# Fitting a minibinder to a DUF5615 protein

The surface this binder covers spans two helical patches and the strands between them, mixing hydrophobic side chains, glutamates and exposed backbone. It belongs to a DUF5615 domain-containing protein from the Terrabacteria group.

Target sequence: MSEKIRFHLDENVDPAIALGLRRYGIDVTTTNNVGLRTQSDQAQFKFIQETQRVLFTQDADFLIIASSRFDHPGITYCKKETRSIGEIIEALVLIYEVMTPEEMLGYIEFL

Starting binder, 80 residues: NREIDRMIAELRAKFSGPMAFFLEIVVDAIEKAGLSDAETIKKLEELRAELEFQDPKNKRTSKRLDYYREHGLEGARRNQ

Predicted starting complex, target first:
């Protein structure tokens, strides 16, 4: 079991966020990196479960899916147009530094 | 319908901040789904449990994040 959080970024997340996280040495996948482009939200939800990656999304549909599921590796959510790219990177780096993957299980962290 | 309205009102009264936002997202989805009254009540009961689980008042991790937001990361000891 990994000691550090690994992230998966949802399809429509600004690619600058992935770049910024990777510059901090964080393991990040994006929908394009893993061949999930145009796949359903359910397929992405299954992907994070299988890979044990914490999702970052700005899409409220994942909140709806998560509302009936507690078997996910963790979700971080940021409402569109409420934080800059830099603020999002800073918040995710903080979570990475403070939390373990086990501590994120089943939780939704609202940025 | 009347019981459903009461359940929703109770949830709205109980939760604030991010939990209120989460509540409204899911209530909107439930209302649009065209479910029977019995199915809706079940979904609202599940939503209540989810909101209680996610509520920062019930999460130890939220207090740790707040601490490091206030004091910065430089002094943090994560791996013990």
């Amino acid at each position: 079991m990994s000691e550090k959080i690994r992230f998966h970024l949802d399809e429509n997340v600004d690619p600058a966020i992935a770049l910024g996280l990777r510059r901090y040495g964080i393991d990040v996948t994006t929908t394009n990196n893993v061949g999930l482009r145009t796949q359903s939200d359910q397929a992405q939800f299954k992907f994070i479960q299988e890979t044990q990656r914490v999702l970052f999304t700005q899409d409220a549909d994942f909140l709806i899916i998560a509302s009936s599921r507690f078997d996910h590796p963790g979700i971080t959510y940021c409402k569109k147009e409420t934080r800059s790219i830099g603020e999002i990177i800073e918040a995710l780096v903080l979570i990475y530094e403070v939390m373990t993957p086990e501590e994120m299980l089943g939780y939704i962290e609202f940025l | 319908n009347r019981e459903i309205d009461r359940m929703i009102a109770e949830l709205r009264a109980k939760f604030s901040g991010p939990m209120a936002f989460f509540l409204e997202i899911v209530v909107d989805a439930i209302e649009k789904a065209g479910l029977s009254d019995a199915e809706t009540i079940k979904k609202l009961e599940e939503l209540r449990a989810e909101l209680e689980f996610q509520d920062p008042k019930n999460k130890r991790t939220s207090k740790r994040l707040d601490y490091y937001r206030e004091h910065g990361l430089e002094g943090a000891r994560r791996n013990q």

The binder's second helix lies against target Leu63, Ile64, Ser67 and Phe110. Its third crosses target Tyr107 and Ile108 toward Val98, and its fourth reaches target Leu94.

All structures and outcomes here are computed predictions, untested by experiment. Each trial edits the parent, meaning the best binder so far, and edits carry forward only when they improve on it.

## Trial 1

Do phenylalanine 21 to leucine, phenylalanine 22 to histidine and arginine 69 to alanine improve predicted affinity?

Prediction: No, far poorer affinity, with no reliable pose. The phenylalanines cover a patch including target Tyr77, Leu63 and Phe110, while binder Arg69 pairs with target Glu109. Reduced hydrophobic cover and the missing charge could both contribute.

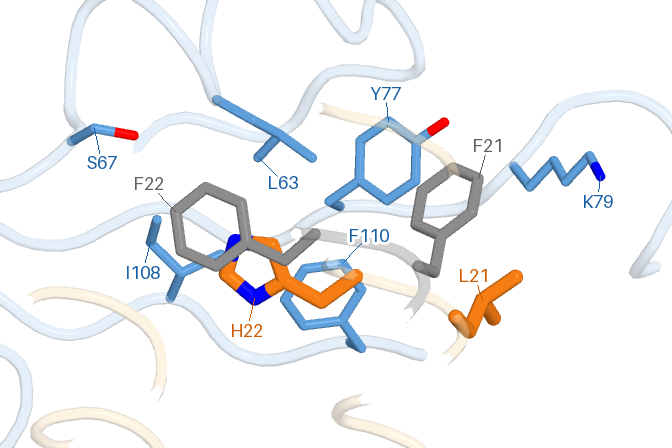
Phenylalanine 21 to leucine and phenylalanine 22 to histidine near target Tyr77 and Phe110, with old side chains gray, new ones orange and target residues blue. Throughout, dashed lines are the polar contacts of just the one model drawn; the text counts only contacts that most of the models share.

## Trial 2

Is isoleucine 25 to methionine, with arginine 78 to lysine, an upgrade?

Prediction: No, a downgrade. Methionine keeps target Ala60 but loses Ile64, suggesting that branched isoleucine fits this helix better. Binder position 78 makes no lasting contact either way.

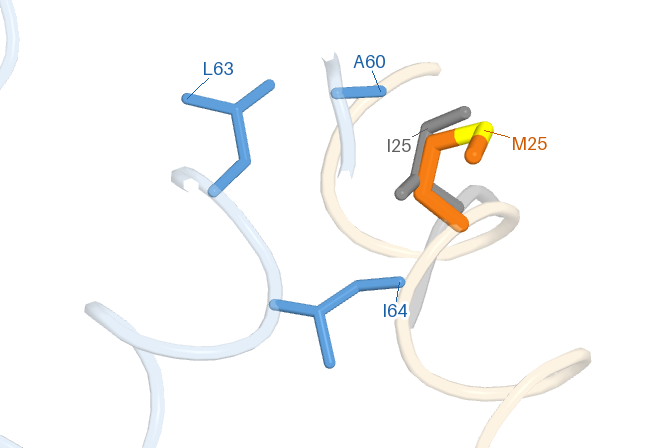
Isoleucine 25 to methionine beside target Ala60 and Ile64.

## Trial 3

Would proline 18 to tryptophan, glutamine 54 to tyrosine and tyrosine 68 to leucine make a stronger or weaker candidate?

Prediction: Much weaker, it seems, and its placement is uncertain. Binder Gln54 hydrogen-bonds to the backbone of target Gly106 and Ile108, which a bulky ring probably cannot reproduce. The other edits may disturb packing on target Phe110 and Val98.

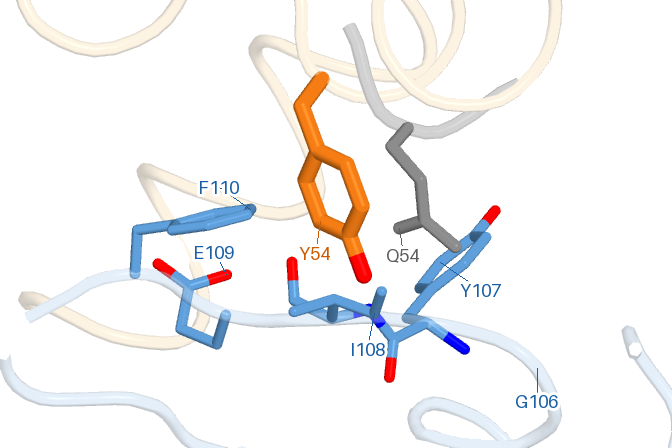
Glutamine 54 to tyrosine, overlaid on the parent's pose, near target Gly106 and Ile108.

## Trial 4

Can we order proline 18 to tryptophan with phenylalanine 53 to tyrosine and expect to keep binding?

Prediction: Yes, binding should hold steady. Tryptophan still meets target Phe110, and tyrosine adds a hydrogen bond to target Leu105's backbone, without net benefit. This points to position 54 or 68 as the trouble in trial 3.

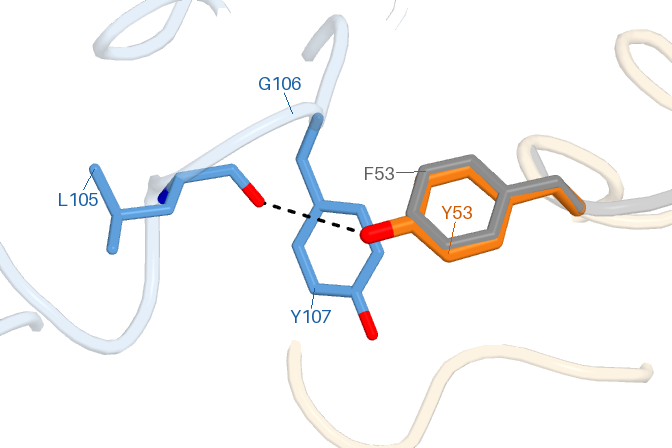
Phenylalanine 53 to tyrosine beside target Leu105 and Tyr107.

## Trial 5

Would proline 18 to tyrosine, lysine 59 to valine and leucine 73 to valine loosen the modelled grip?

Prediction: Yes, greatly, leaving no dependable pose. The parent's residues touch target Phe110, Tyr107 and Leu94, respectively. Valine is short and a poor helix former, so both reach and helix stability may suffer.

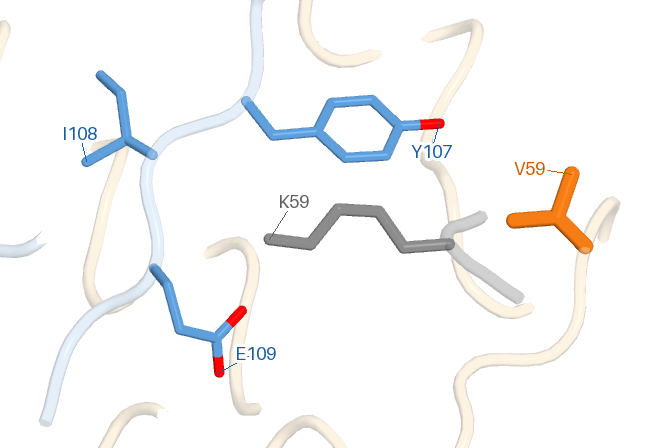
Lysine 59 to valine, overlaid on the parent's pose, near target Tyr107.

## Trial 6

Do phenylalanine 22 to methionine, glutamate 50 to asparagine and asparagine 58 to serine improve predicted affinity?

Prediction: Yes, far better affinity, and this becomes the parent. Where glutamate simply rests on target Ser67, binder Asn50 hydrogen-bonds to the backbone of target Ala66, Ser67 and Arg69 and touches Phe70. An amide can donate hydrogen bonds that a carboxylate cannot, a plausible explanation, though no edit is isolated. Binder Met22 keeps phenylalanine's partners, and Ser58 has no stable contact.

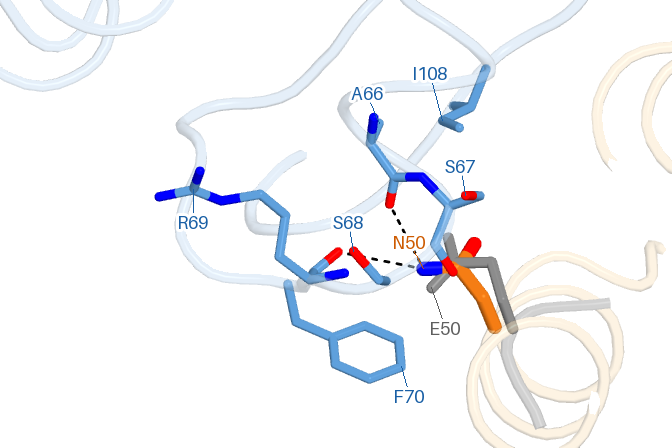
Glutamate 50 to asparagine among target Ala66, Ser67, Arg69 and Phe70.

## Trial 7

Are isoleucine 25 to methionine, alanine 49 to leucine and arginine 64 to tyrosine an upgrade?

Prediction: No, a downgrade. Methionine again loses target Ile64. Tyrosine finds packing around target Leu94 and Ile95 but gives up arginine's salt bridge to Glu103 and backbone bond to Val98. Either loss could matter, while position 49 only grazes target Phe70 before and after.

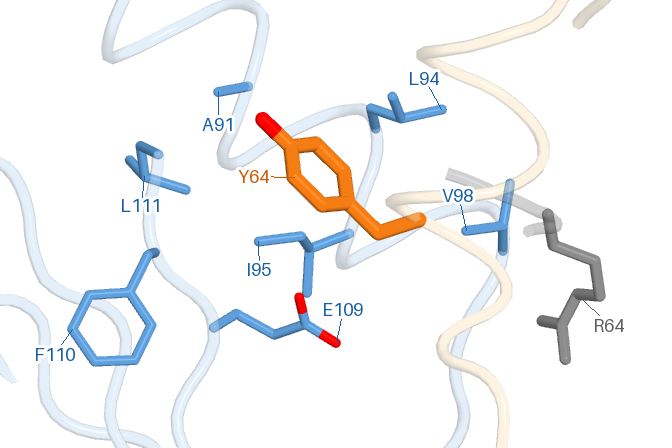
Arginine 64 to tyrosine near target Leu94 and Val98, with the parent overlaid on the new pose.

## Trial 8

Would lysine 43 to aspartate, glutamate 46 to alanine and leucine 47 to glutamate make a stronger or weaker candidate?

Prediction: Far weaker, it seems, with no trustworthy placement. The original residues' modest contacts with target Ser67 and Ser68 hardly explain this. Putting a charge in place of leucine might unsettle the binder's own fold.

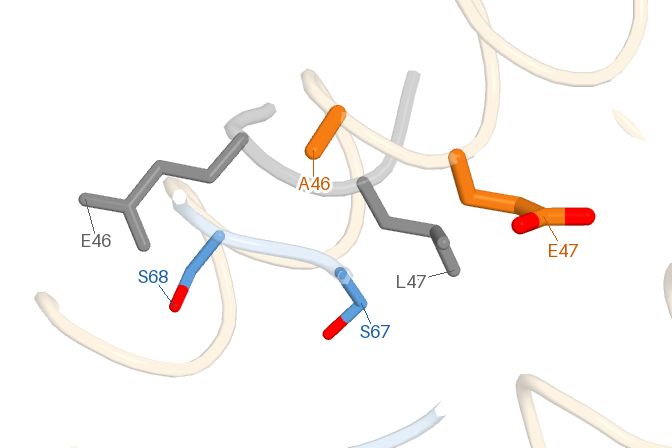
Glutamate 46 to alanine and leucine 47 to glutamate, overlaid on the parent's pose, near target Ser67 and Ser68.

## Trial 9

Can we order isoleucine 25 to serine with arginine 69 to histidine and expect to keep binding?

Prediction: No, binding likely drops. Small, polar serine scarcely reaches target Ala60 and Ile64, and histidine loses arginine's contacts with target Leu94 and Glu109. The binder shifts, perhaps because both helical patches lose support.

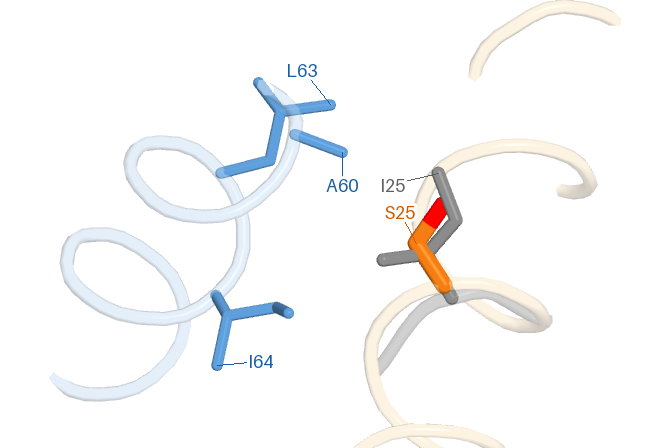
Isoleucine 25 to serine beside target Ala60 and Ile64.

## Trial 10

Would glutamine 54 to asparagine, lysine 59 to glutamate and arginine 77 to glycine loosen the modelled grip?

Prediction: No, it stays about the same. Asparagine retains the backbone bond to target Ile108, while positions 59 and 77 lose salt bridges to target Glu109 and Glu97. The pose shifts and binder Arg64 switches from target Glu103 to Glu109, possibly compensating.

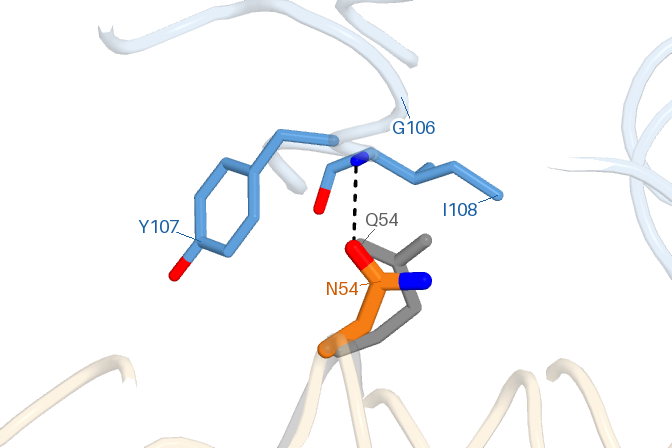
Glutamine 54 to asparagine beside target Tyr107 and Ile108.

## Trial 11

Do leucine 47 to threonine, glutamine 54 to methionine and arginine 77 to glutamate improve predicted affinity?

Prediction: No, far poorer affinity, and no convincing pose. Methionine lacks the amide that bonds to the target strand, and glutamate may repel target Glu97. Binder Leu47 also turns polar again, so the cause remains ambiguous.

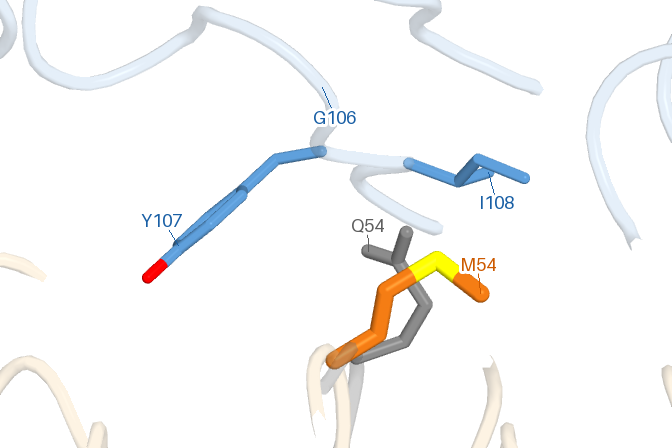
Glutamine 54 to methionine beside target Gly106 and Ile108.

## Trial 12

Is isoleucine 25 to tryptophan, with valine 26 to tyrosine, an upgrade?

Prediction: No, a large downgrade, with the docking unresolved. The parent's compact side chains sit against target Ala60, Ile64 and Ser67, where two large rings probably lack room.

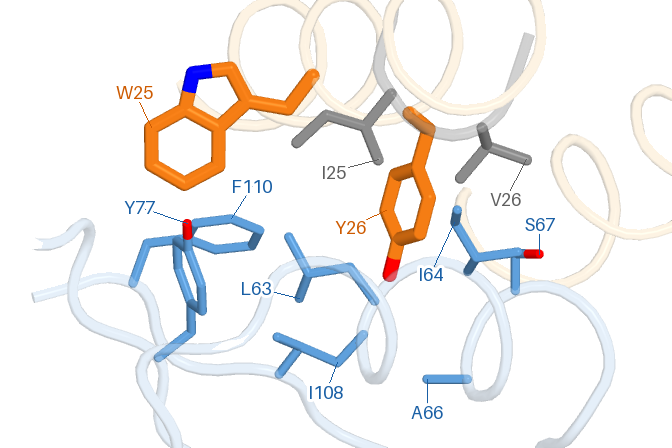
Isoleucine 25 to tryptophan and valine 26 to tyrosine near target Ile64 and Ser67.

## Trial 13

Would methionine 22 to arginine with valine 26 to serine make a stronger or weaker candidate?

Prediction: Weaker, it seems. In a shifted pose, arginine bonds to the target backbone but leaves target Leu63 and Phe110, and serine leaves target Ile64. The new hydrogen bonds apparently cannot repay the lost hydrophobic packing.

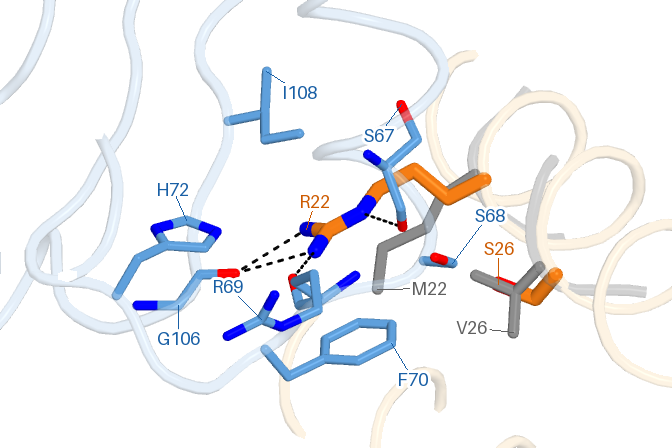
Methionine 22 to arginine and valine 26 to serine near target Ser67 and Ser68, with the parent overlaid on the new pose.

## Trial 14

Can we order lysine 59 to arginine with arginine 77 to leucine and expect to keep binding?

Prediction: Yes, binding should stay level. Binder Arg59 keeps lysine's contacts and adds a backbone bond to target Glu103. Position 77 loses target Tyr24 and Glu97, contacts that look dispensable, as in trial 10.

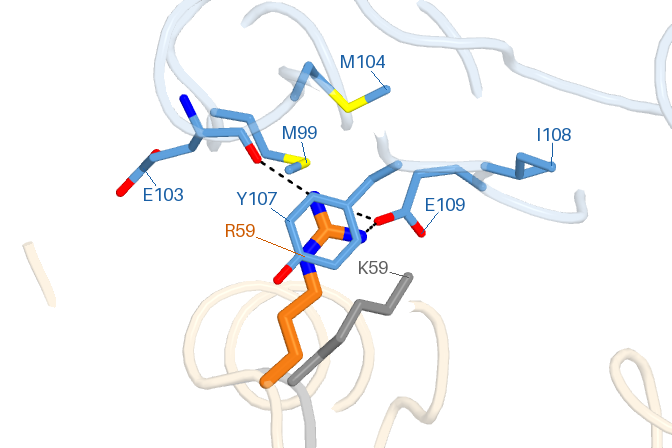
Lysine 59 to arginine near target Glu103, Tyr107 and Glu109.

## Trial 15

Would phenylalanine 21 to leucine, methionine 22 to phenylalanine and glutamine 54 to asparagine loosen the modelled grip?

Prediction: No, it is essentially unchanged. Leucine only brushes target Tyr77, but position 22 keeps its partners and asparagine holds target Ile108. This hints that binder Leu21 alone does not explain trial 1, nor Met22 trial 6.

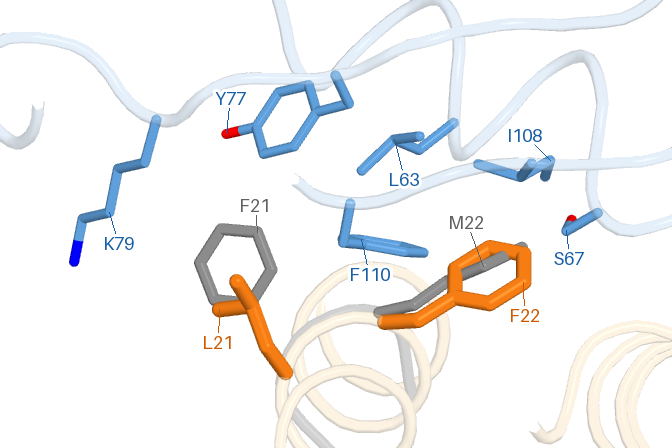
Phenylalanine 21 to leucine and methionine 22 to phenylalanine near target Tyr77 and Phe110.

## Trial 16

Do glutamine 54 to asparagine and proline 56 to lysine improve predicted affinity?

Prediction: Yes, better affinity, and both edits carry forward. Asparagine keeps the backbone bond to target Ile108. Binder Lys56 has no lasting contact, but Lys57 now engages target Glu103 and Tyr107 as binder Lys59 lets go. Since the earlier Asn54 variants only tie, removing proline may be what helps, perhaps by letting the helix settle.

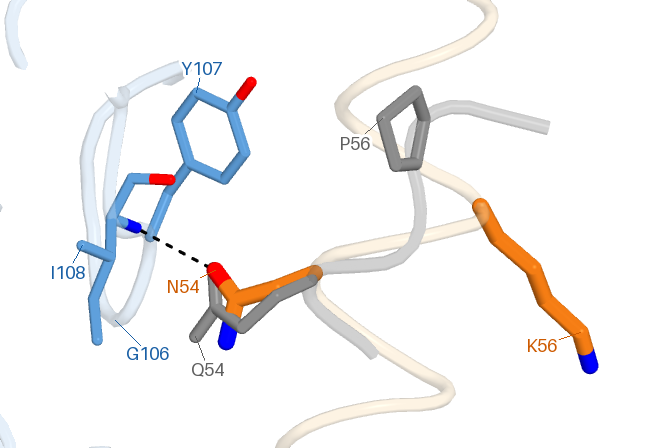
Glutamine 54 to asparagine and proline 56 to lysine, with target Tyr107 and Ile108.

## Trial 17

Is phenylalanine 21 to tyrosine, with lysine 57 to tyrosine, an upgrade?

Prediction: No, more of a sidegrade. Binder Tyr21 adds a hydrogen bond to target Tyr77, and binder Tyr57 preserves the backbone bond to target Glu103. The added bond may merely replace one to water.

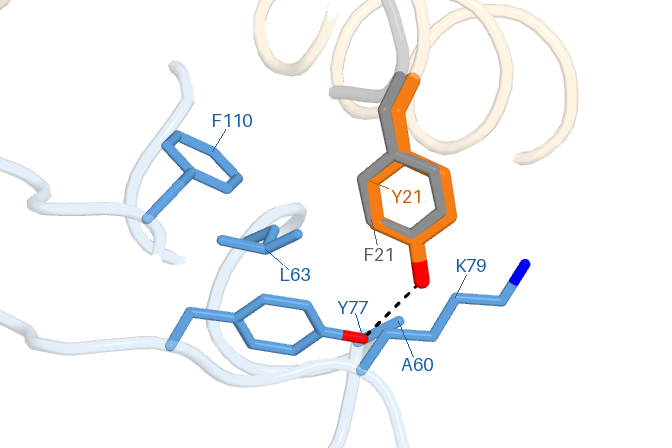
Phenylalanine 21 to tyrosine near target Leu63, Tyr77 and Lys79.

## Trial 18

Would methionine 22 to leucine, asparagine 54 to glutamine and threonine 61 to leucine make a stronger or weaker candidate?

Prediction: Weaker, it seems. Binder Leu22 loses target Ser67 and Ile108, and position 61 loses its hydrogen bond to target Tyr107. Glutamine regains the bond to target Gly106, apparently too little to compensate.

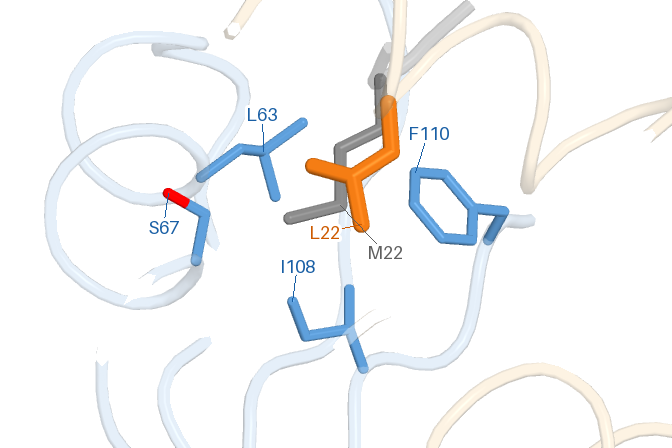
Methionine 22 to leucine among target Leu63, Ser67, Ile108 and Phe110.

## What this target wants

The best design comes from trial 16 and is predicted to bind far better than the start. It carries Met22, Asn50 and Ser58 from trial 6, plus Asn54 and Lys56.

Final sequence: NREIDRMIAELRAKFSGPMAFMLEIVVDAIEKAGLSDAETIKKLEELRANLEFNDKKSKRTSKRLDYYREHGLEGARRNQ

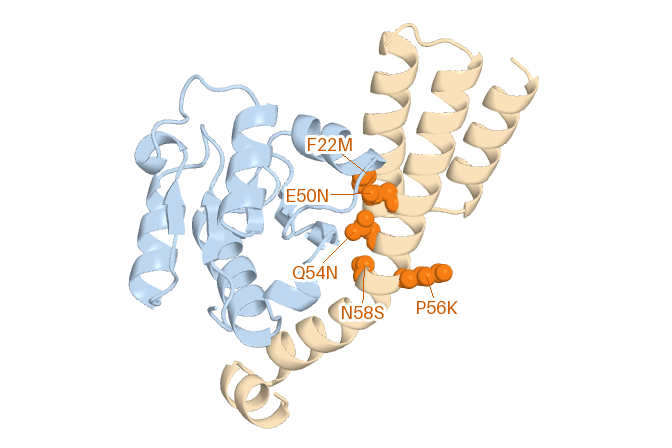
The final complex, target pale blue and binder pale orange, with side chains that differ from the start as orange spheres.

On the binder's second helix, the predictions favor hydrophobic fit: methionine or phenylalanine at 22, spanning target Leu63, Ile108 and Phe110, and branched Ile25 and Val26 against target Ile64. On the third, they favor amides facing target backbone, with asparagine at 50 and asparagine or glutamine at 54, and possibly no proline at 56. They also support keeping binder Leu47, Thr61, Arg64 and Arg69, though each is changed only alongside other edits.

With the same caution, the predictions favor avoiding polar residues at 22, 25, 26 and 47, paired large rings at 25 and 26, and loss of the amide at 54. They give little reason to trade hydrophobic packing for an extra hydrogen bond.